# Nanobody substitutions against a bacterial parvulin-like PPIase

The target is a bacterial parvulin-like PPIase.

Target sequence: MADQVGAAHILLMYAGSARSTATRSKEEALQQIKDMKTEIDNGADFGELAQQHSDCPSGASGGDLGTFGRGQMVPEFEQAAFSMEVGATSDVVETDFGYHLIQRTA

Starting nanobody: QLQLVESGGGLVQAGGSLRLSCTASGSTLIMGWFRQGPGKEREFVAVINSIEGRLYYVDSVKGRFTISRDNAKNTLYLQMNSLKSEDTAVYYCAADLYRRPEEPYWGKGTRVTVSS

A model of the two together, with the target as the first chain:
């Protein structure tokens, strides 16, 4: 029953997502993020993929977003982060900003 | 709503230098520079993480580029020295806010062209 969770994420924005300057299509972003999920499930390092691919500046530090409580993040992100065990990586999560993978770190 | 305004791009000969600036209209937690070269995916270049107090650089720019920040002015800088033709790209400023780090803000970009 955590009031606070720690999480990291990888974000792929696409042409037309909120505030996006990305040129990849929505379909390309979805395929790319799915491929990353498969790589992570097969042992690839989440933080390394975040550094290589994330459209968020947090990617440089492995996607780390620190700790947060309920009501701080967009609803889809919050629901995924609070429902996972520490160490787990989510399935693909869509927000207005693009496609995410989320890893629960605390 | 946060605004990011880049400046300092231009045409420069290989071996030369440029300094990029990005002014944020409000407080940010993490700021950085990304670039997208012709026919390439966008890649991170350098990031300041103010929470950790750490700087991050992609390997290809280490020793040549320096990121710095003036917190009083909410301005991020990228000093680019010893420029190479492969540094040619549109350079983007990006930032995360304190309360919404999962929702980055992006500038419109500034073009850097390195000629031989």
């Amino acid at each position: 029953m955590a009031d606070q969770v720690g999480a990291a994420h990888i974000l792929l924005m696409y042409a037309g997502s909120a505030r996006s300057t990305a040129t990849r299509s929505k379909e390309e972003a979805l395929q790319q993020i799915k491929d990353m999920k498969t790589e992570i499930d097969n042992g690839a390092d989440f933080g390394e993929l975040a550094q290589q691919h994330s459209d968020c500046p947090s990617g440089a530090s492995g996607g780390d977003l620190g700790t947060f409580g309920r009501g701080q993040m967009v609803p889809e992100f919050e629901q995924a982060a609070f429902s996972m065990e520490v160490g787990a990586t989510s399935d693909v999560v869509e927000t207005d900003f693009g496609y995410h993978l989320i890893q629960r770190t605390a | 709503q946060l605004q990011l305004v880049e400046s300092g791009g231009g045409l420069v000969q290989a071996g030369g230098s440029l300094r990029l600036s990005c002014t944020a209209s409000g407080s940010t937690l993490i700021m950085g520079w990304f670039r997208q070269g012709p026919g390439k995916e966008r890649e991170f270049v350098a990031v300041i993480n103010s929470i950790e107090g750490r700087l991050y650089y992609v390997d290809s720019v280490k020793g040549r580029f320096t990121i710095s920040r003036d917190n009083a002015k909410n301005t991020l800088y990228l000093q680019m020295n010893s420029l190479k033709s492969e540094d040619t790209a549109v350079y983007y400023c990006a930032a995360d806010l304190y309360r919404r780090p999962e929702e980055p803000y992006w500038g419109k970009g500034t073009r850097v062209t390195v000629s031989s």

Every structure and binding outcome here is predicted by computation, not measured.

## Arginine 54 to lysine

Binder Arg54 makes no steady target contact. How does the lysine mutant fare against the starting design?

Prediction: It fares about equally, so the start remains the incumbent, the best design so far. Lys54 also finds no partner, which probably explains the tolerance.

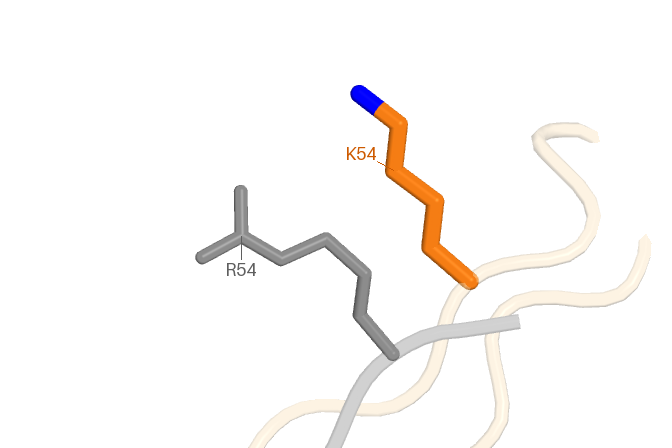
Arginine 54 to lysine, old side chain gray and new orange; target residues, blue in close-ups, are too distant to appear. Only one of the repeated predictions is pictured each time, with dashes for its possible hydrogen bonds; the text counts only contacts that most of the models share.

## Tyrosine 98 to glutamate

Binder Tyr98 has no lasting target contact. Does glutamate here favour or disfavour binding?

Prediction: It strongly favours binding, and this mutant becomes the incumbent. Glu98 has no steady partner either, so its own contacts cannot explain the gain. Elsewhere, binder Gln36, Arg42 and Tyr92 newly meet target Thr23, Ala22 and Thr21, respectively.

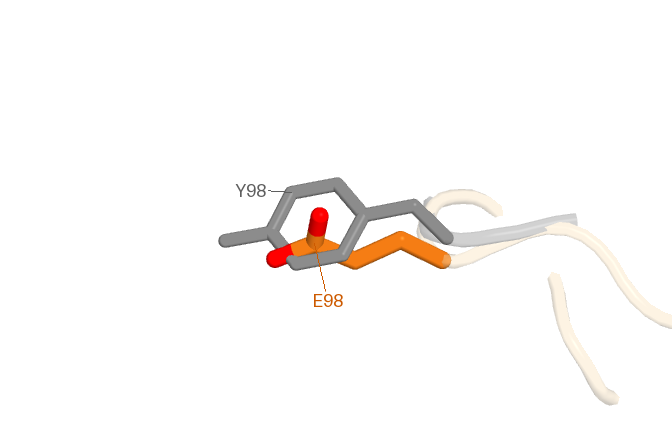
Tyrosine 98 to glutamate, with no target residue near enough to draw.

## Proline 101 to isoleucine, tyrosine 105 to glutamate

Binder Pro101 rests against target Leu65 and Met73, and binder Tyr105 against target Arg19. Briefly, what happens to binding?

Prediction: The pair impairs it. Glu105 forms a salt bridge with Arg19, but Ile101 loses Met73, and the binder's backbone hydrogen bonds to Arg19 disappear. Those losses may outweigh the charge pairing.

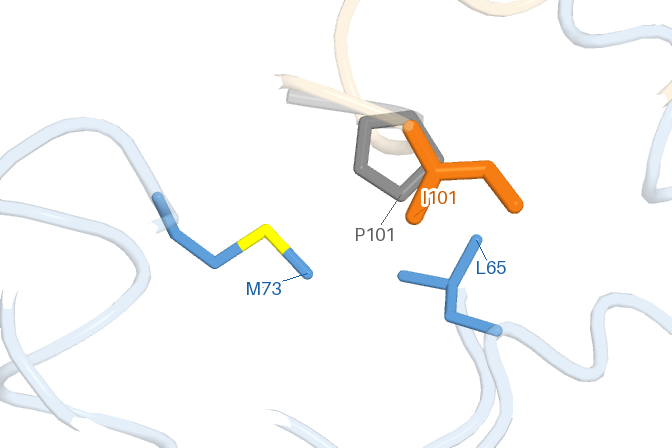
Proline 101 to isoleucine, beside target Leu65 and Met73.

## Arginine 99 to serine, glutamate 103 to tyrosine, proline 104 to tryptophan, tyrosine 105 to glutamine

Binder Arg99 grazes target Gln72. The other three contact target Arg19, with Glu103 also touching target Val74 and Phe97, and Pro104 target Leu11 and Cys56. How does this mutant fare?

Prediction: It fares far worse than the incumbent and cannot be placed reliably on the target. Tryptophan may be too bulky for the proline's site, though no substitution is isolated.

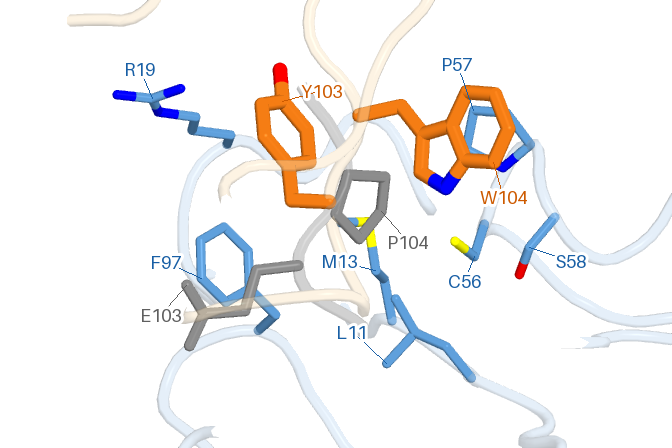
Proline 104 to tryptophan and glutamate 103 to tyrosine, near target Leu11, Arg19 and Phe97.

## Arginine 100 to glutamate

Binder Arg100 hydrogen-bonds to the target's Gln72 backbone and lies against its Met73 and Val74. Does reversing the charge favour or disfavour binding?

Prediction: It strongly disfavours binding. Glu100 only brushes Gln72. Glutamate is shorter and its side chain cannot donate a hydrogen bond to a backbone carbonyl, which probably loosens the hold on this target loop.

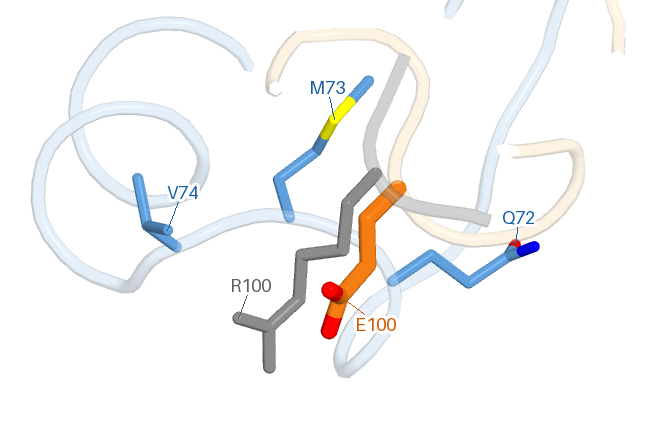
Arginine 100 to glutamate, beside target Gln72, Met73 and Val74.

## Aspartate 96 to asparagine, arginine 99 to glutamine, glutamate 103 to valine, proline 104 to isoleucine

Binder Asp96 contacts target Pro57 and Ser58, while Arg99 skims target Gln72. Binder Glu103 and Pro104 bond through their backbones to target Arg19 and cover nearby nonpolar residues. What is the effect on binding?

Prediction: The set greatly impairs it. Val103 and Ile104 retain nonpolar contacts, but hydrogen bonds to Arg19 and Ser58 vanish, suggesting that packing alone is insufficient.

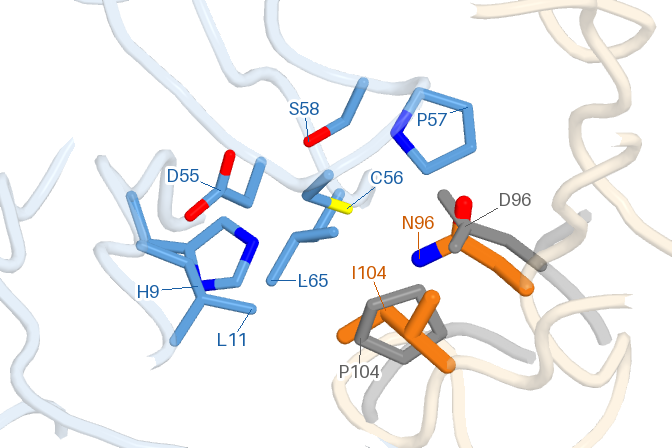
Proline 104 to isoleucine and aspartate 96 to asparagine, near target Leu11, Cys56 and Pro57.

## Glutamate 102 to isoleucine, glutamate 103 to valine

Binder Glu102 touches target Met73 and Phe77 and hydrogen-bonds to the target's Val74 backbone. Binder Glu103 meets target Arg19, Val74 and Phe97. How does this mutant compare with the incumbent?

Prediction: It fares far worse. Ile102 additionally reaches target His9, Leu65 and His100, but both positions lose their hydrogen bonds, possibly the greater cost.

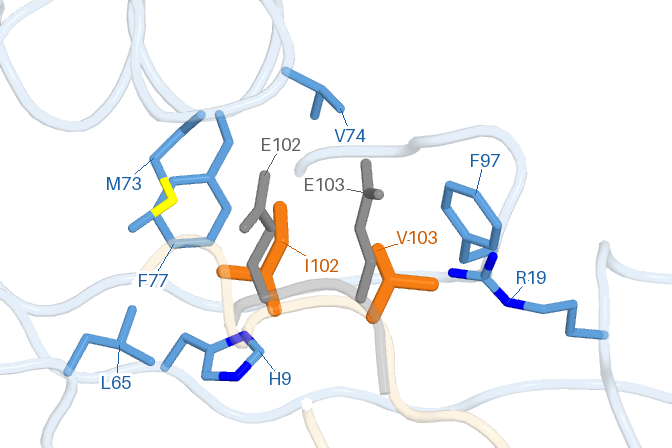
Glutamate 102 to isoleucine and glutamate 103 to valine, near target Arg19, Met73 and Phe77.

## Aspartate 96 to threonine, tyrosine 105 to leucine

Binder Asp96 touches the target's Pro57 and bonds to its Ser58 backbone; binder Tyr105 leans on target Arg19. Do these substitutions favour or disfavour binding?

Prediction: They do neither, and the incumbent stays. Thr96 keeps Pro57, while Leu105 hardly reaches Arg19. Hydrogen bonds are lost too, so the contacts leave the tie unexplained.

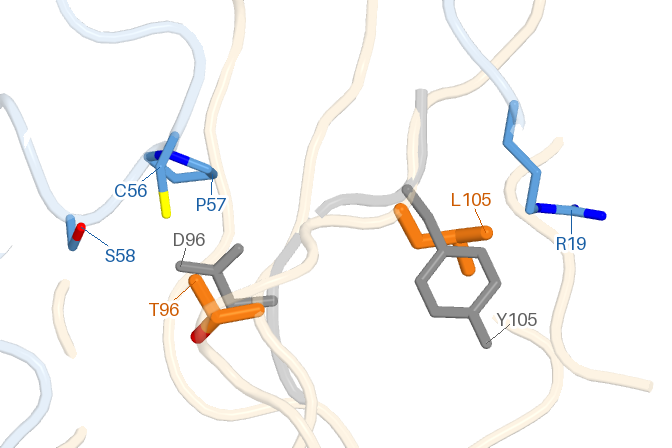
Aspartate 96 to threonine and tyrosine 105 to leucine, near target Arg19, Pro57 and Ser58.

## Glutamate 102 to leucine, tyrosine 105 to glutamate

Binder Glu102 meets target Met73, Val74 and Phe77, and binder Tyr105 meets target Arg19. What does this pair do to binding?

Prediction: It impairs binding. Leu102 lies against target His9, Phe77 and His100, and Glu105 pairs with Arg19. The nanobody shifts and its Arg42 loses a salt bridge to target Asp55, perhaps outweighing those gains.

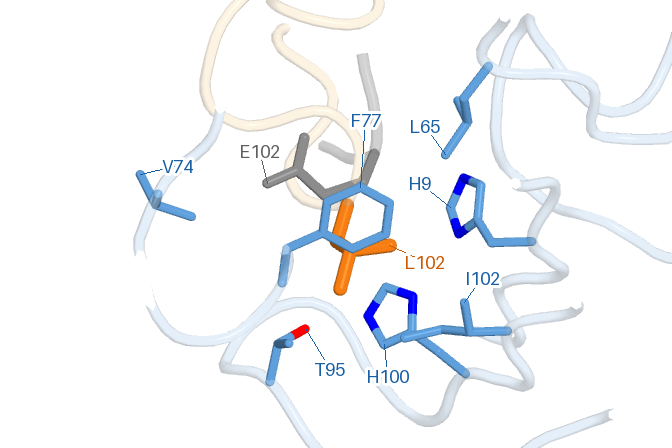
Glutamate 102 to leucine, near target His9, Phe77 and His100.

## Alanine 94 to leucine

Binder Ala94 sits against Pro57 in a target helix. How does the leucine mutant fare?

Prediction: It fares far worse than the incumbent. Leu94 still touches Pro57, but binder Gln36 loses its hydrogen bond to target Thr23. The larger side chain probably crowds a snug site.

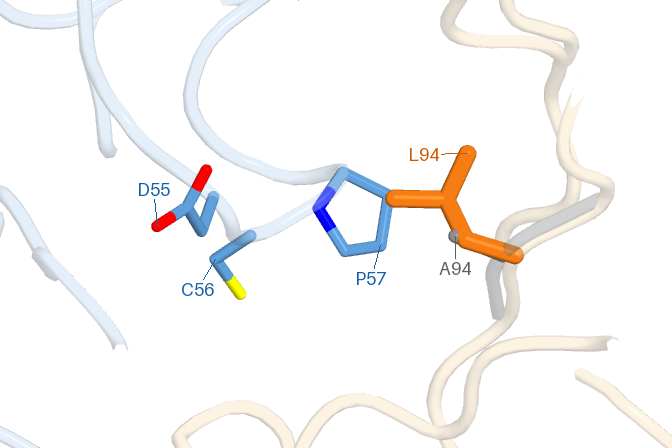
Alanine 94 to leucine, beside target Asp55, Cys56 and Pro57.

## Alanine 95 to arginine, tyrosine 105 to threonine

Binder Ala95 grazes target Pro57, and binder Tyr105 rests on target Arg19. Is binding favoured or disfavoured?

Prediction: It is strongly disfavoured. Arg95 adds no contact, Thr105 scarcely meets Arg19, and binder Glu103 loses its backbone bond to that arginine. Accommodating Arg95 may distort the binding loop, though either substitution could be responsible.

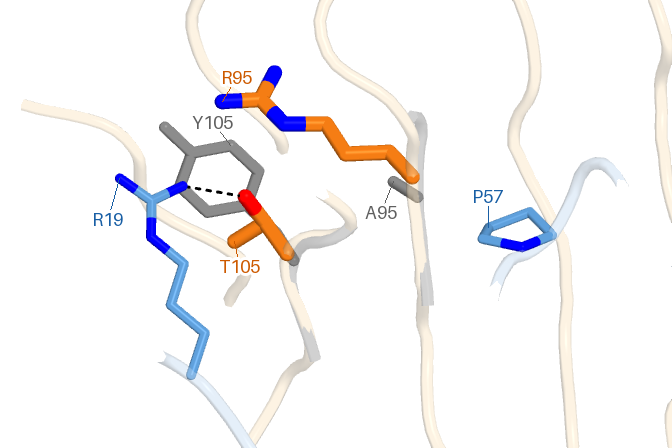
Tyrosine 105 to threonine and alanine 95 to arginine, with target Arg19 and Pro57.

## Leucine 29 to arginine, glutamate 52 to aspartate, leucine 97 to serine, glutamate 102 to aspartate

Binder Leu29 and Leu97 lack steady contacts, Glu52 lies near the like-charged target Asp64, and Glu102 meets target Met73, Val74 and Phe77. Briefly, how does binding respond?

Prediction: It improves, and all four substitutions enter the incumbent. Arg29 hydrogen-bonds to the Asp64 backbone, Asp52 stays clear of that acid, Ser97 has no partner, and Asp102 preserves the glutamate's contacts. The backbones of binder Glu98 and Arg99 now bond to target Gln72. Added hydrogen bonds and reduced repulsion may both contribute.

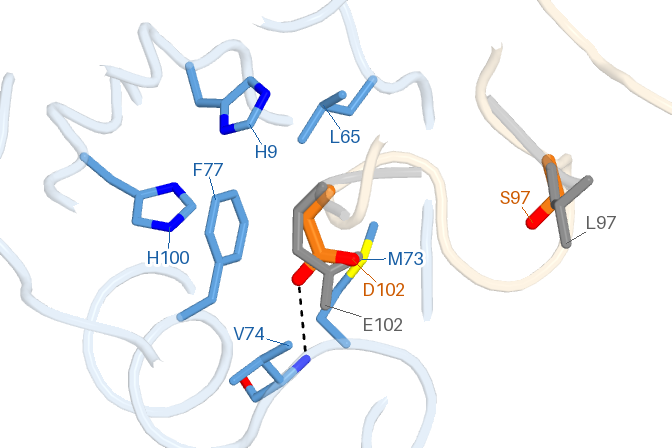
Glutamate 102 to aspartate and leucine 97 to serine, with target Met73, Val74 and Phe77.

## Tyrosine 56 to leucine, alanine 95 to methionine, proline 101 to threonine, proline 104 to glutamine

Binder Tyr56 covers target Ala60 and Ser61, and Ala95 skims target Pro57. Binder Pro101 touches target Leu65 and Met73, and Pro104 target Leu11, Met13, Arg19 and Cys56. How does this mutant fare?

Prediction: It fares far worse than the incumbent. Gln104 gains contacts and Thr101 bonds to the Leu65 backbone, but Leu56 loses Ala60 and Thr101 loses Met73. Removing both prolines may make the loop too flexible.

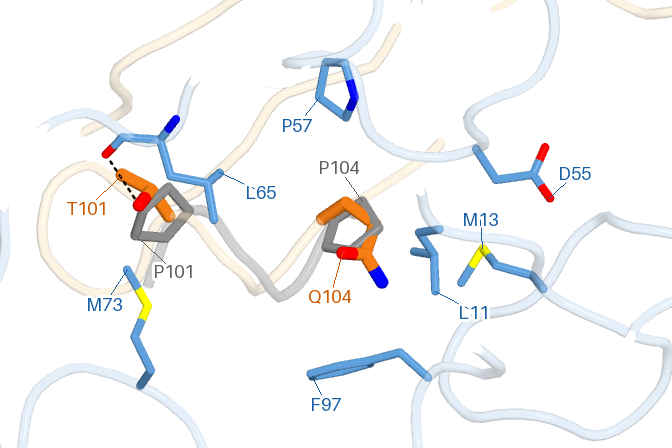
Proline 104 to glutamine and proline 101 to threonine, near target Leu11, Leu65 and Met73.

## Isoleucine 30 to serine, aspartate 102 to phenylalanine

Binder Ile30 lies against target Pro57 and Ser58; binder Asp102 meets target Met73, Val74 and Phe77. Does this pair favour or disfavour binding?

Prediction: It disfavours binding. Ser30 only brushes Pro57, while Phe102 reaches target His9 and His100 but loses Met73. Hydrogen bonds to target Asp64, Gln72 and Val74 disappear, perhaps because the ring displaces the loop.

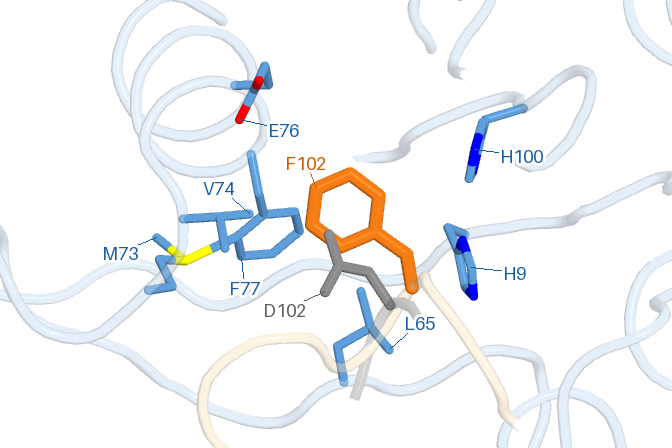
Aspartate 102 to phenylalanine, near target His9, Val74, Phe77 and His100.

## Glutamate 98 to leucine, aspartate 102 to serine

Binder Glu98 bonds through its backbone to target Gln72. Binder Asp102 touches the target's Met73 and Phe77 and bonds to its Val74 backbone. What happens to binding?

Prediction: It improves, making this mutant the incumbent. Leu98 keeps the backbone bond, and Ser102 keeps Met73 and Phe77. The Val74 bond goes, as does a salt bridge from binder Glu103 to target Arg19, so the contacts do not explain the gain.

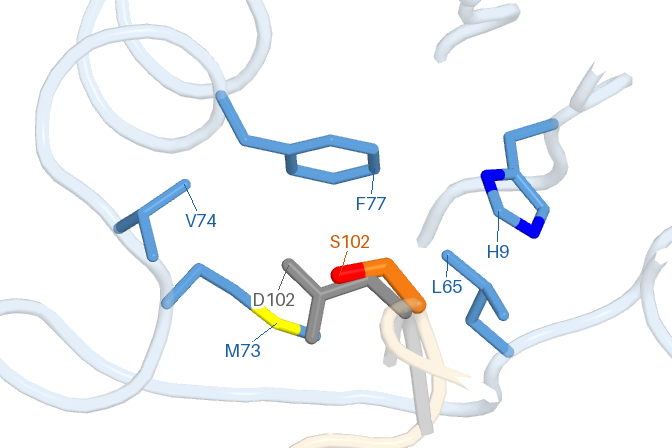
Aspartate 102 to serine, beside target Met73, Val74 and Phe77.

## Proline 104 to leucine, tyrosine 105 to tryptophan

Binder Pro104 nestles against target Leu11, Met13 and Cys56, and both it and Tyr105 hydrogen-bond to target Arg19. How does this mutant compare with the incumbent?

Prediction: It fares far worse. Leu104 keeps the proline's contacts and adds target Pro57, but Trp105 touches Arg19 without bonding. Binder Arg29 and Leu98 also lose hydrogen bonds, suggesting that the extra bulk disturbs the wider fit.

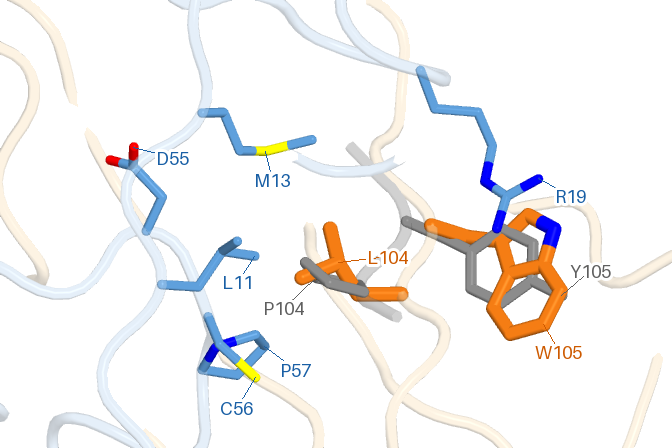
Proline 104 to leucine and tyrosine 105 to tryptophan, near target Leu11, Met13 and Arg19.

## Leucine 98 to alanine, arginine 99 to leucine, arginine 100 to tyrosine, tyrosine 105 to glutamate

Binder Leu98, Arg99 and Arg100 hydrogen-bond to target Gln72, and Tyr105 to target Arg19. Is binding favoured or disfavoured?

Prediction: It is strongly disfavoured. Glu105 forms a salt bridge with Arg19, but the other three positions lose their Gln72 bonds, probably releasing that side of the loop.

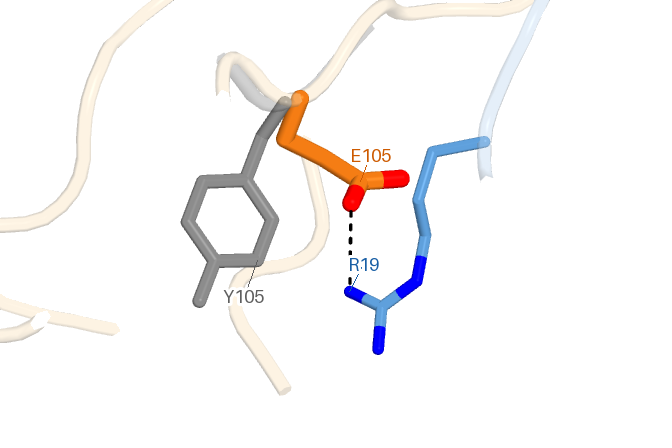
Tyrosine 105 to glutamate, beside target Arg19.

## Tyrosine 56 to threonine, alanine 94 to phenylalanine, alanine 95 to valine, aspartate 96 to serine

Binder Tyr56 covers target Ala60 and Ser61. Binder Asp96 rests on target Pro57, which both alanines graze. What does this set do to binding?

Prediction: It greatly impairs binding, and no dependable placement emerges. Crowding by Phe94 would fit the earlier leucine result, but any of the four could contribute.

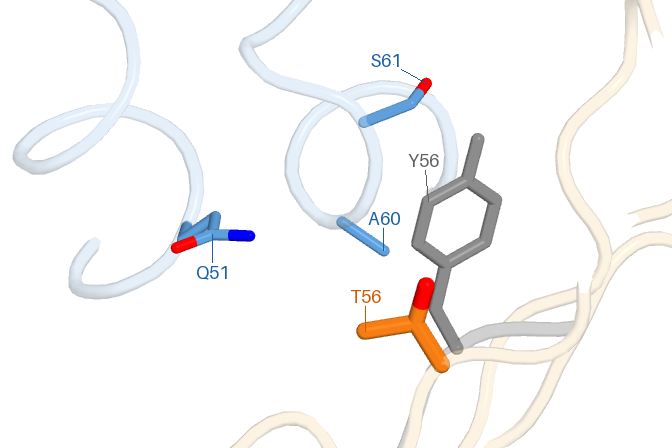
Tyrosine 56 to threonine, with the mutant overlaid on the incumbent's pose, near target Gln51, Ala60 and Ser61.

## Serine 50 to leucine, leucine 98 to arginine, arginine 100 to tyrosine, serine 102 to valine

Binder Ser50 has no steady partner, Leu98 and Arg100 bond to target Gln72, and Ser102 touches target Met73 and Phe77. How does this mutant fare?

Prediction: It fares far worse than the incumbent. Leu50 finds no partner, and Val102 adds target His9 and Leu65. Arg98 and Tyr100 merely skim Gln72, and their lost bonds are a plausible cause.

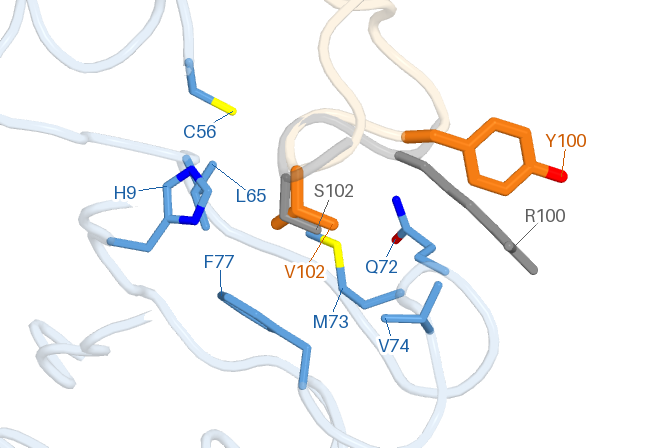
Serine 102 to valine and arginine 100 to tyrosine, near target Gln72, Met73 and Phe77.

## The best design and what this target wants

The best design carries leucine 29 to arginine, glutamate 52 to aspartate, leucine 97 to serine, tyrosine 98 to leucine and glutamate 102 to serine. It is predicted to bind far better than the start, with a confidently modelled interface.

Final nanobody: QLQLVESGGGLVQAGGSLRLSCTASGSTRIMGWFRQGPGKEREFVAVINSIDGRLYYVDSVKGRFTISRDNAKNTLYLQMNSLKSEDTAVYYCAADSLRRPSEPYWGKGTRVTVSS

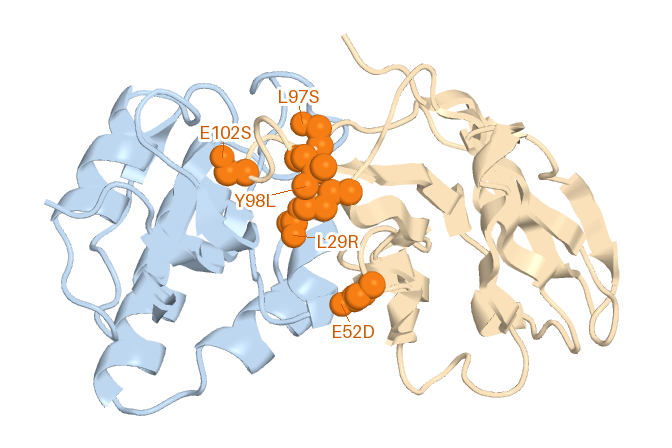
The final complex, target pale blue and binder pale orange, with side chains that differ from the start as orange spheres.

The predictions favour a binder loop held by hydrogen bonds on both sides: positions 98 to 100 to target Gln72, and 103 to 105 to target Arg19. Arginine at 100 and replacing tyrosine at 98 each have support from a single substitution. Combined substitutions suggest keeping binder Pro101, Glu103 and Pro104 against the target's nonpolar surface, with a small polar residue at 102. Tyrosine suits 105, though one mutant tolerates leucine.

Along the target's helical stretch from Pro57 to Ser61, the predictions favour close packing by binder Ile30 and Tyr56 and a small residue at 94. Near target Asp64, they lean towards arginine at binder position 29 and the shorter acid at 52, although neither is tested alone.

They disfavour bulk at binder position 94 and glutamate at 100. Every mutant with a hydrophobic residue at 102, a replacement for Pro104 or glutamate at 105 also ranks lower, always alongside other substitutions. Extra contacts alone do not ensure better predicted binding, especially when existing hydrogen bonds are lost.